# Designing an antibody Fv against a DUF3850 domain-containing protein

Let's begin with a glutamate. It sits on a strand of our target, a DUF3850 domain-containing protein, and both chains of the starting antibody fragment reach it. Structures and outcomes alike are computed here, so each verdict reflects a prediction rather than a measured affinity.

The target, possibly one domain of the full protein: MEHFLKIQPQYFEEVRNGNKSFEIRKNDRDFKVGDTLYLQEYNPLAQEYTGEVVKREITYITNYAQQENYIVMAIV

The starting design: VH: QVQLVQSGAEVKKPGSSVKVSCKASGYTFAFSSMHWVRQAPGQGLEWIGVIQVLPGDTAYNQKFKGRATITADKSTSTAYMELSSLRSEDTAVYYCARFQAPSYRTREYSSVWGQGTLVTVSS VL: QIQLTQSPSSLSASVGDRVTITCSASSSITILYWYQQKPGKAPKAWIYKTSNLLSGVPSRFSGSGSGTDYTLTISSLQPEDFATYYCQQRSEDYLTFGGGTKVEIK

In silico complex, binder last:
Amino acid sequence: MEHFLKIQPQYFEEVRNGNKSFEIRKNDRDFKVGDTLYLQEYNPLAQEYTGEVVKREITYITNYAQQENYIVMAIV
Amino acid sequence: QVQLVQSGAEVKKPGSSVKVSCKASGYTFAFSSMHWVRQAPGQGLEWIGVIQVLPGDTAYNQKFKGRATITADKSTSTAYMELSSLRSEDTAVYYCARFQAPSYRTREYSSVWGQGTLVTVSS
Amino acid sequence: QIQLTQSPSSLSASVGDRVTITCSASSSITILYWYQQKPGKAPKAWIYKTSNLLSGVPSRFSGSGSGTDYTLTISSLQPEDFATYYCQQRSEDYLTFGGGTKVEIK
């Protein structure tokens, strides 16, 4: 399944360059291991997308030590 | 070179519909948004709506909700705006536009507009 | 839905004059853009996020404001500044243009 998610510029860069290999999100979708994430860089100060996107795959999911309804997704 | 090329001028009768096309090139269309804006002769700019090409989500100015339908075909890199139940007040130049916020690495806002499509509604 | 009111709707000024255009929002906003449009042409982005000039915009242009009240100023009007200027606000799923201010050279 494919998911399209907004990501702020500073976090987008860390995902793009490989330093950030996870996403913490409210599980308001049915995220599953093997799903595809399209992380769309979104500038909240401009309230518009930048046109940059990275594609990642979810490899692991946990809700350990998270607020209710939040998950941590490992991505590659 | 980002370019937006729109379909040609149209003359329509009241009560009919018009569908304007906007073909994009020079960027990854599928991961972008496309806005539609119109301008009646001698008047200001009026936002109609937007589509996020993937996953296809749309939002509309409340004035046009129920009459405007914005779509996109990623295989042809083309966005469309259809306006139904046309009236003489809908006579305007219709623009497609791409707005691009500063990214982490690219520090400048940009907007690219199509050349405009004149739609004339007359009996 | 936020409404933007520009003032004046038109003005005539001489080359060298200081010109000020205002944009008032019906409720508080945080992000305001300015566009320049010449007759027969599509608009061009001119100022983004209230005060940031786009590349190629002359330094005689400036923008300021907060809350509901925003301004665009041309410190010394030039012949090439003849155009209509529009403010634009953006919210997450919605944007609005002001009615425009036509700047004419005497």

Numbering is sequential along each chain, with no antibody scheme. Binder residues carry VH or VL, and the rest belong to the target.

Our glutamate is Glu48, part of a stretch from Asn43 to Thr50 that meets CDR-H3 and the VL loops. CDR-H1 and CDR-H2 cover a hydrophobic patch of Phe4, Tyr38 and Val53, and CDR-H3 also reaches a helix bearing Pro9, Gln10, Glu13 and Arg16. We compare each step with the best design so far.

Step 1. We put valine in place of VH Ser103 and phenylalanine in place of VL Ser91, and in silico this looks like a downgrade. The first serine, in CDR-H3, rests against Thr50, while the second, in CDR-L3, hydrogen-bonds to Gln47 through its backbone. The variant cannot be placed reliably on the target, and we cannot tell which substitution is responsible.

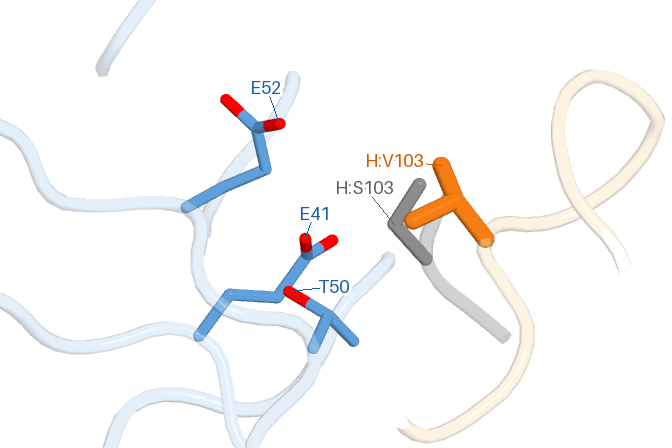
Valine in place of VH Ser103, with the old side chain gray, the new one orange, and target residues Glu41, Thr50 and Glu52 blue. Each close-up shows one of several predicted models, with close polar atoms joined by dashes; only those that persist from model to model count as bonds in the text.

Step 2. With tyrosine in place of VL Arg90, the modelled binder plausibly binds worse. This CDR-L3 arginine lies against Glu48, forms a salt bridge with it, and hydrogen-bonds to the Gln47 backbone. The tyrosine variant has no dependable pose. A likely reason is that a neutral ring cannot supply the charge that complements Glu48.

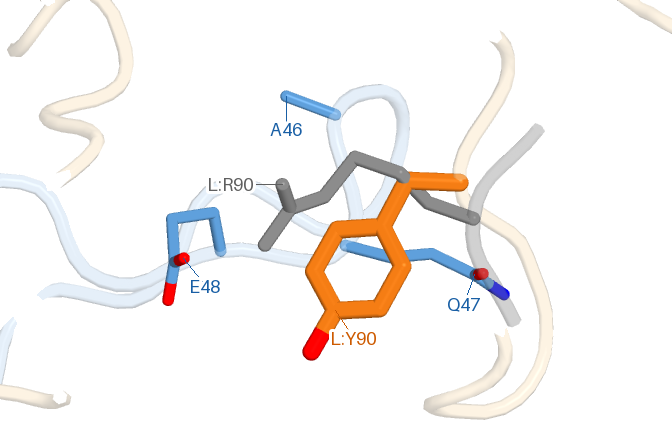
Tyrosine in place of VL Arg90, with Ala46, Gln47 and Glu48.

Step 3. For tryptophan in place of VH Phe31, predicted binding is about unchanged. Either ring at this CDR-H1 position sits against Tyr38 and Val53. The patch seems to accept a larger aromatic without rewarding it, so we keep the starting design.

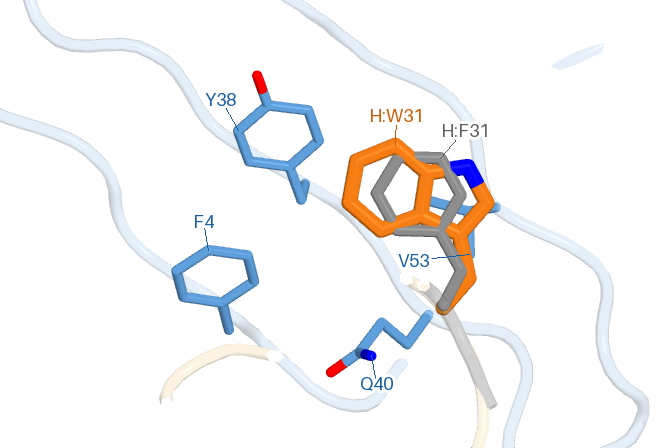
Tryptophan in place of VH Phe31, with Phe4, Tyr38, Gln40 and Val53.

Step 4. Now we take alanine in place of VH Pro55, asparagine in place of VL Thr30 and arginine in place of VL Tyr33. On this prediction, binding would be stronger. In CDR-H2, alanine touches Phe4 as proline does. In CDR-L1, neither residue at VL position 30 makes steady contact, and arginine keeps tyrosine's hydrogen bond to the Ala46 backbone while giving up the packing. VH Leu54 gains Tyr38 and Val53 as VH Phe31 leaves Tyr38. That repacking may help, as may positive charge near Glu48, but we cannot divide the credit. All three substitutions go forward.

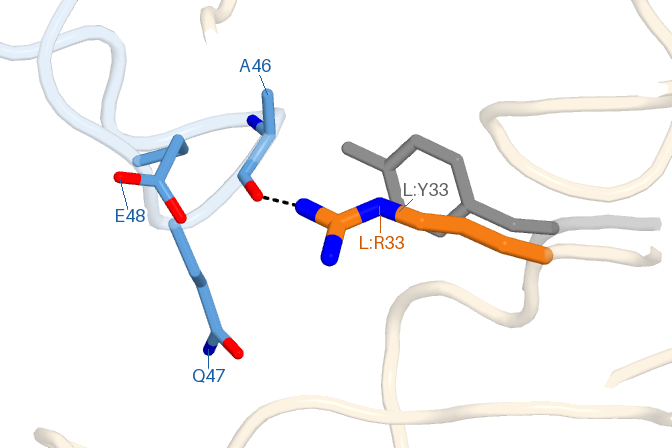
Arginine in place of VL Tyr33, with Ala46, Gln47 and Glu48.

Step 5. If we put tyrosine in place of VH Gln100, the binder is predicted to bind worse. This CDR-H3 glutamine leans on Thr50 and hydrogen-bonds to its backbone. Tyrosine touches both Thr50 and Gly51 but makes no such bond. Its ring may be an awkward fit against this target loop, despite the added contact.

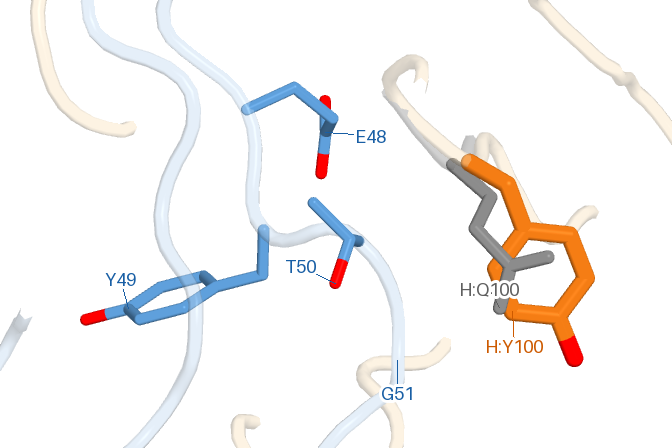
Tyrosine in place of VH Gln100, with Glu48, Tyr49, Thr50 and Gly51.

Step 6. Checked in silico, methionine in place of VH Phe31 looks like a downgrade. Phenylalanine rests on Val53, whereas the methionine variant finds no convincing placement. Since tryptophan is tolerated, we can infer that a flat, rigid ring suits this spot better than a flexible hydrophobic chain.

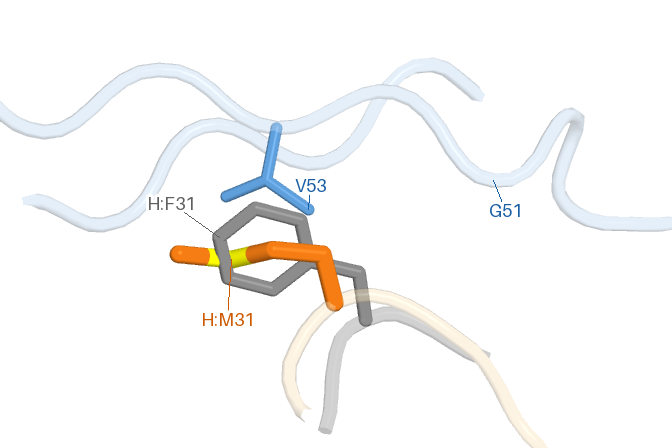
Methionine in place of VH Phe31, with Gly51 and Val53.

Step 7. With threonine in place of VH Gln100, the modelled binder plausibly binds better. Threonine stays against Thr50 without glutamine's hydrogen bond, and VH Arg105 picks up a salt bridge to Glu13. Notice that threonine and tyrosine both lose the same bond, with opposite outcomes. A compact side chain may therefore matter more here than that bond. We keep the threonine.

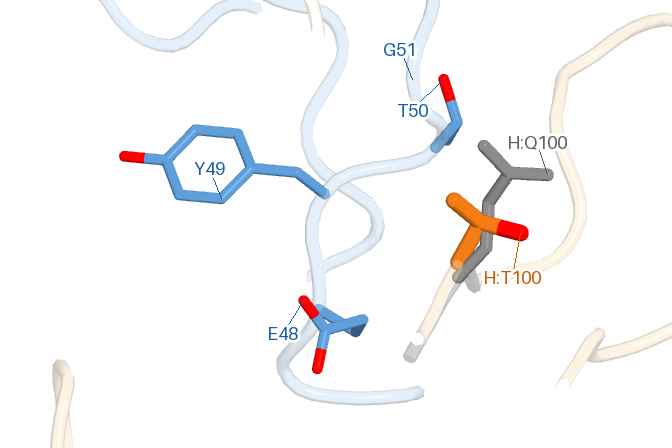
Threonine in place of VH Gln100, with Glu48, Tyr49, Thr50 and Gly51.

Step 8. For tyrosine in place of VH Ala101, computed binding is about level with the best design so far. Both CDR-H3 residues touch Asn43 and Glu48 and share a backbone-to-backbone hydrogen bond with Tyr49, and tyrosine also reaches Ala46. Gains elsewhere include a salt bridge from VL Glu92 to Lys6, while losses include the hydrogen bond from VH Pro102 to Asn43. These changes may cancel, and alanine stays.

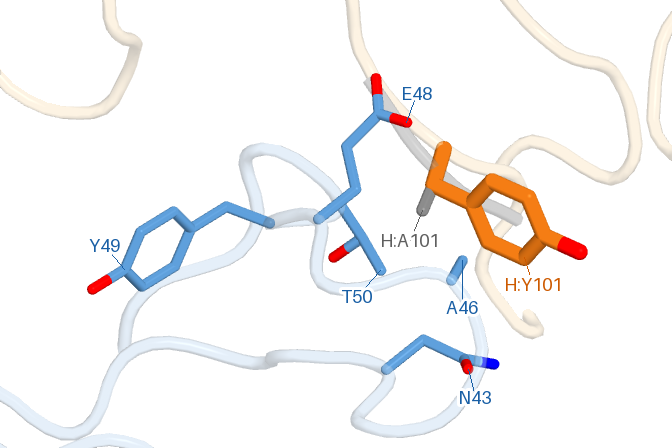
Tyrosine in place of VH Ala101, with Asn43, Ala46, Glu48 and Tyr49.

Step 9. On this prediction, leucine in place of VH Ala55 would make binding weaker. Alanine touches Phe4, but leucine has no lasting target contact. Tyr38 passes from VH Leu54 to VH Phe31, and VL Arg33 loses both its bond to the Ala46 backbone and the salt bridge it has by now formed with Glu48. Extra bulk in CDR-H2 may shift how the whole Fv sits.

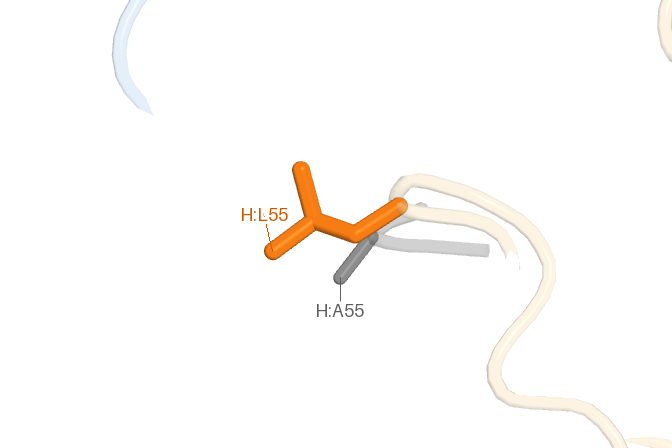
Leucine in place of VH Ala55, with the old binder laid onto the new pose.

Step 10. If we combine tryptophan in place of VH Phe31, methionine in place of VH Leu54 and arginine in place of VH Ala101, binding is predicted to be far worse. Beforehand, phenylalanine covers Val53, leucine covers Phe4 and Tyr38, and alanine meets Asn43, Glu48 and Tyr49. Afterward, there is no trustworthy pose to inspect. Tryptophan alone is neutral in step 3, so suspicion falls on the other two substitutions or on the combination.

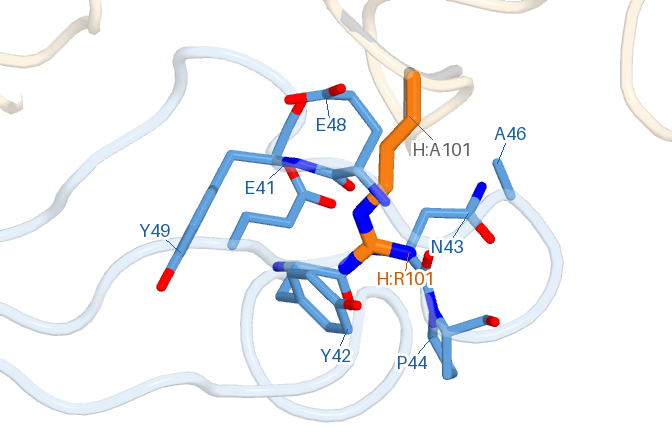
Arginine in place of VH Ala101, laid onto the earlier design's pose, with target residues including Asn43, Glu48 and Tyr49.

Step 11. We check tryptophan in place of VH Phe31, alanine in place of VH Pro102 and arginine in place of VH Tyr104, and the prediction is a downgrade. Tryptophan keeps the Val53 contact, and alanine keeps the backbone hydrogen bond to Asn43. The CDR-H3 tyrosine lies along Pro9, Gln10 and Glu13 and bonds to Glu41 through its backbone, while arginine settles on nothing. VL Arg33 also loses its bridge to Glu48, although VH Arg105 gains one to Glu52. No single cause is isolated.

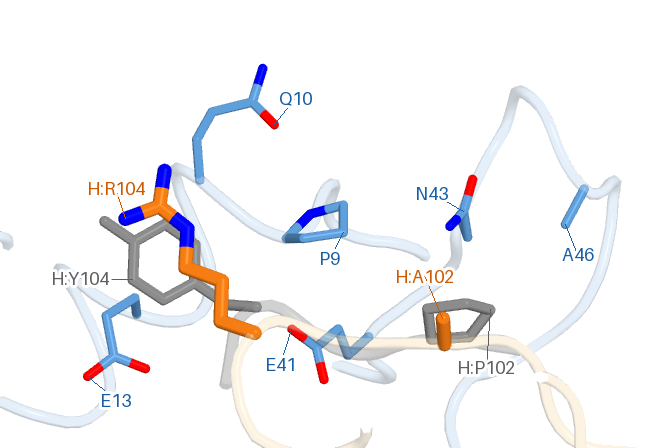
Arginine in place of VH Tyr104 and alanine in place of VH Pro102, with Pro9, Gln10, Glu13, Glu41 and Asn43.

Step 12. With asparagine in place of VH Ala101, the modelled binder plausibly binds far worse. Alanine fits against Asn43 and Glu48 and pairs with the Tyr49 backbone, but the variant's position on the target is uncertain. Size alone cannot explain this, because tyrosine is tolerated. Perhaps the polar amide is costly to bury, or competes with the backbone pairing.

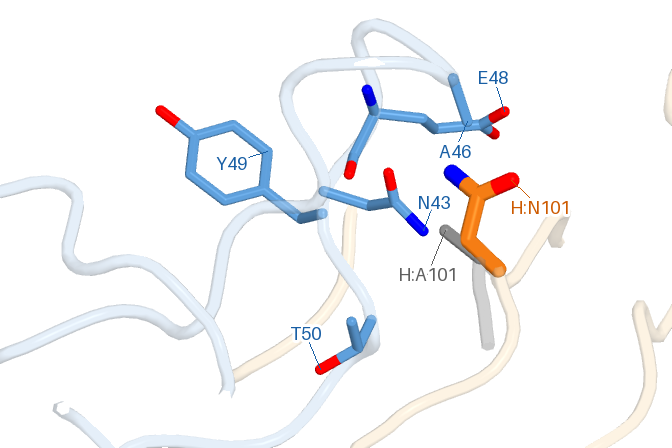
Asparagine in place of VH Ala101, with Asn43, Ala46, Glu48 and Tyr49.

Step 13. For arginine in place of VH Tyr104 together with lysine in place of VL Arg90, predicted binding improves. Of tyrosine's partners, the new arginine retains only Pro9. Lysine preserves both the packing and the salt bridge at Glu48. These contacts do not explain the gain, and the same VH substitution appears in the weaker variant of step 11, so we carry the pair forward without crediting either alone.

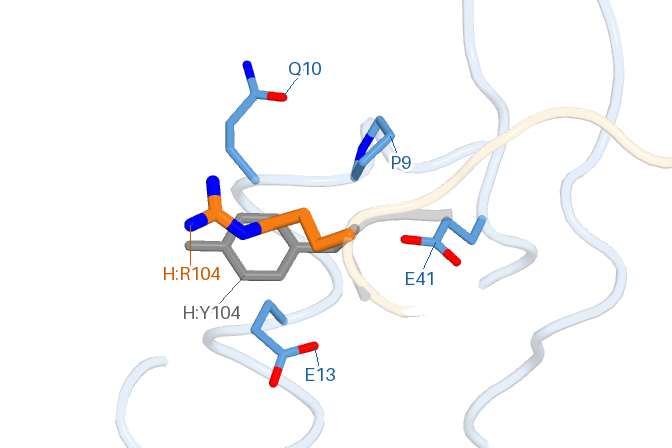
Arginine in place of VH Tyr104, with Pro9, Gln10, Glu13 and Glu41.

Step 14. On this prediction, valine in place of VH Leu54 plus alanine in place of VH Pro102 would make binding much weaker. Leucine spans Phe4, Tyr38 and Val53, while the shorter valine reaches only Phe4. Alanine merely grazes Asn43 and Thr50, without proline's backbone bond to Asn43. VH Phe31 gains Phe4 and Tyr38, but VH Ala55 leaves Phe4 and VL Arg33 loses its Glu48 bridge. Disturbing two parts of the interface at once may explain the size of the drop.

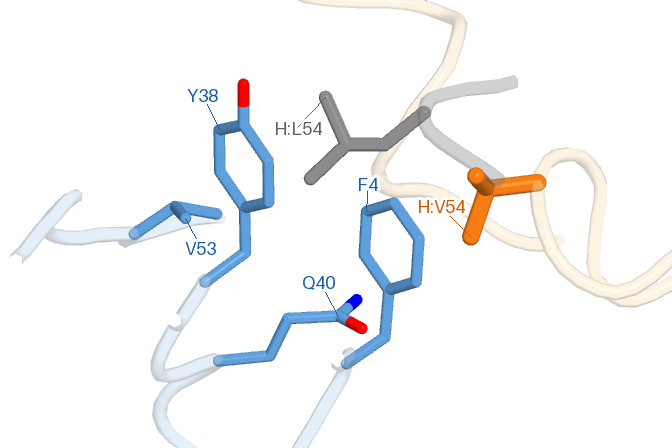
Valine in place of VH Leu54, with Phe4, Tyr38, Gln40 and Val53.

Step 15. If we use isoleucine in place of VH Ala55, asparagine in place of VH Arg104 and lysine in place of VL Arg33, the binder is expected to bind worse. Isoleucine still touches Phe4, and asparagine still touches Pro9. Lysine, however, keeps neither the Ala46 backbone bond nor the Glu48 salt bridge. Arginine's longer, forked side chain may be what serves both partners, although this step does not isolate it.

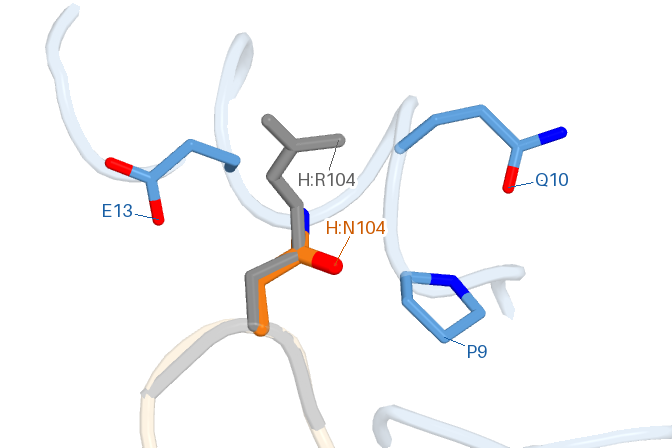
Asparagine in place of VH Arg104, with Pro9, Gln10 and Glu13.

Step 16. Checked in silico, isoleucine in place of VL Leu32 looks like an upgrade. Neither residue makes steady contact with the target, so the contacts offer no explanation. The position lies in CDR-L1 between VL Ile31 and VL Arg33, and a differently branched side chain might help to seat those neighbours. We keep it.

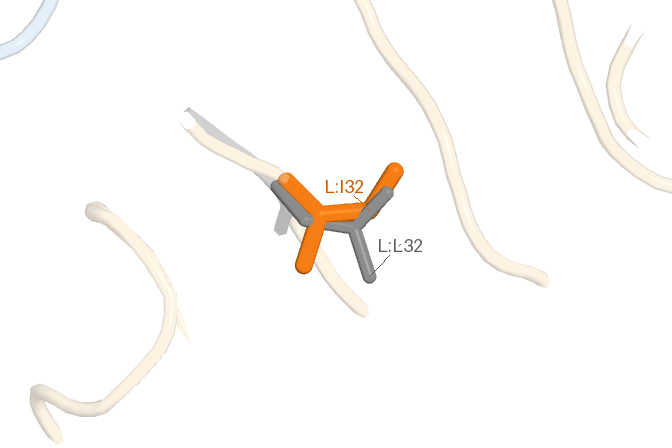
Isoleucine in place of VL Leu32, with no target residue near enough to draw.

Step 17. With tryptophan in place of VH Phe31 and leucine in place of VL Ile31, the modelled binder plausibly binds about the same. Tryptophan adds Glu52 to the existing Val53 contact, and leucine meets Ala46 and Gln47 just as isoleucine does. Both substitutions preserve the local chemistry, which may be why little changes. Neither goes forward.

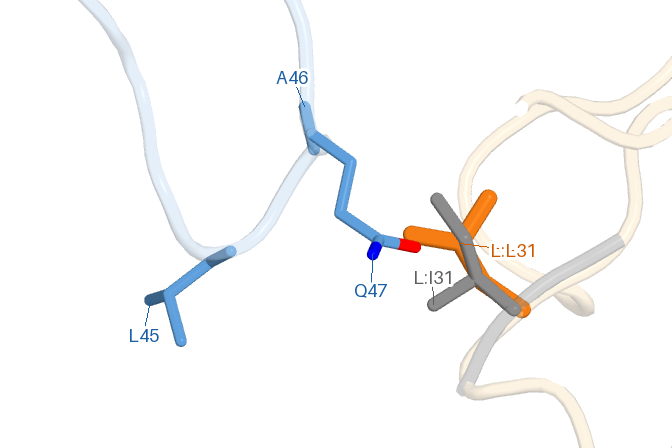
Leucine in place of VL Ile31, with Leu45, Ala46 and Gln47.

That leaves the design from step 16 as the best overall: VH: QVQLVQSGAEVKKPGSSVKVSCKASGYTFAFSSMHWVRQAPGQGLEWIGVIQVLAGDTAYNQKFKGRATITADKSTSTAYMELSSLRSEDTAVYYCARFTAPSRRTREYSSVWGQGTLVTVSS VL: QIQLTQSPSSLSASVGDRVTITCSASSSINIIRWYQQKPGKAPKAWIYKTSNLLSGVPSRFSGSGSGTDYTLTISSLQPEDFATYYCQQKSEDYLTFGGGTKVEIK

It carries VH Ala55, VH Thr100 and VH Arg104, along with VL Asn30, VL Ile32, VL Arg33 and VL Lys90. Its predicted binding is far better than that of the starting design, though confidence in the modelled interface is only moderate.

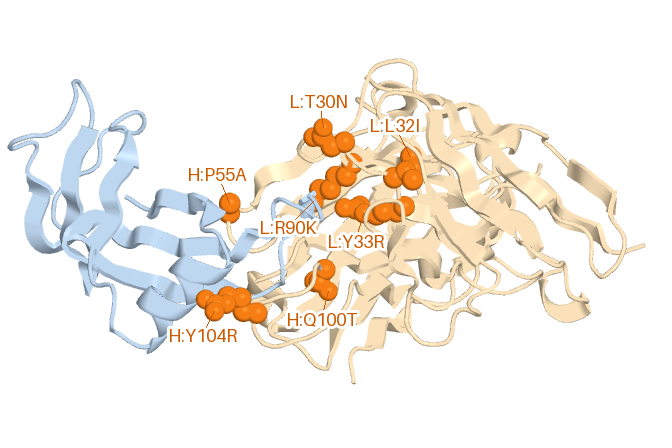
The whole final complex, with the target pale blue, the binder pale orange, and side chains that differ from the start as orange spheres.

So what does this target want from a binder? Around Glu48, the predictions favor positive charge: lysine or arginine at VL position 90, and arginine at VL position 33, where it also bonds to the backbones of Ala46 and Gln47. Beside them, VL position 31 appears to accept isoleucine or leucine.

In CDR-H3, they favor compact VH Thr100 against Thr50, with VH Ala101 and VH Pro102 presenting their backbones to Tyr49 and Asn43. The preference at the helix is less clear, since VH Arg104 is never tested alone. Over the hydrophobic patch, they favor an aromatic ring at VH position 31, a small residue at VH position 55, and probably leucine's reach at VH position 54.

Above all, the predictions argue against asparagine at VH position 101. They also disfavor methionine at VH position 31, leucine at VH position 55, and tyrosine at VH position 100 or VL position 90. And they suggest caution with any change that pulls VL Arg33 away from Glu48, a loss that recurs among the designs predicted to bind more weakly.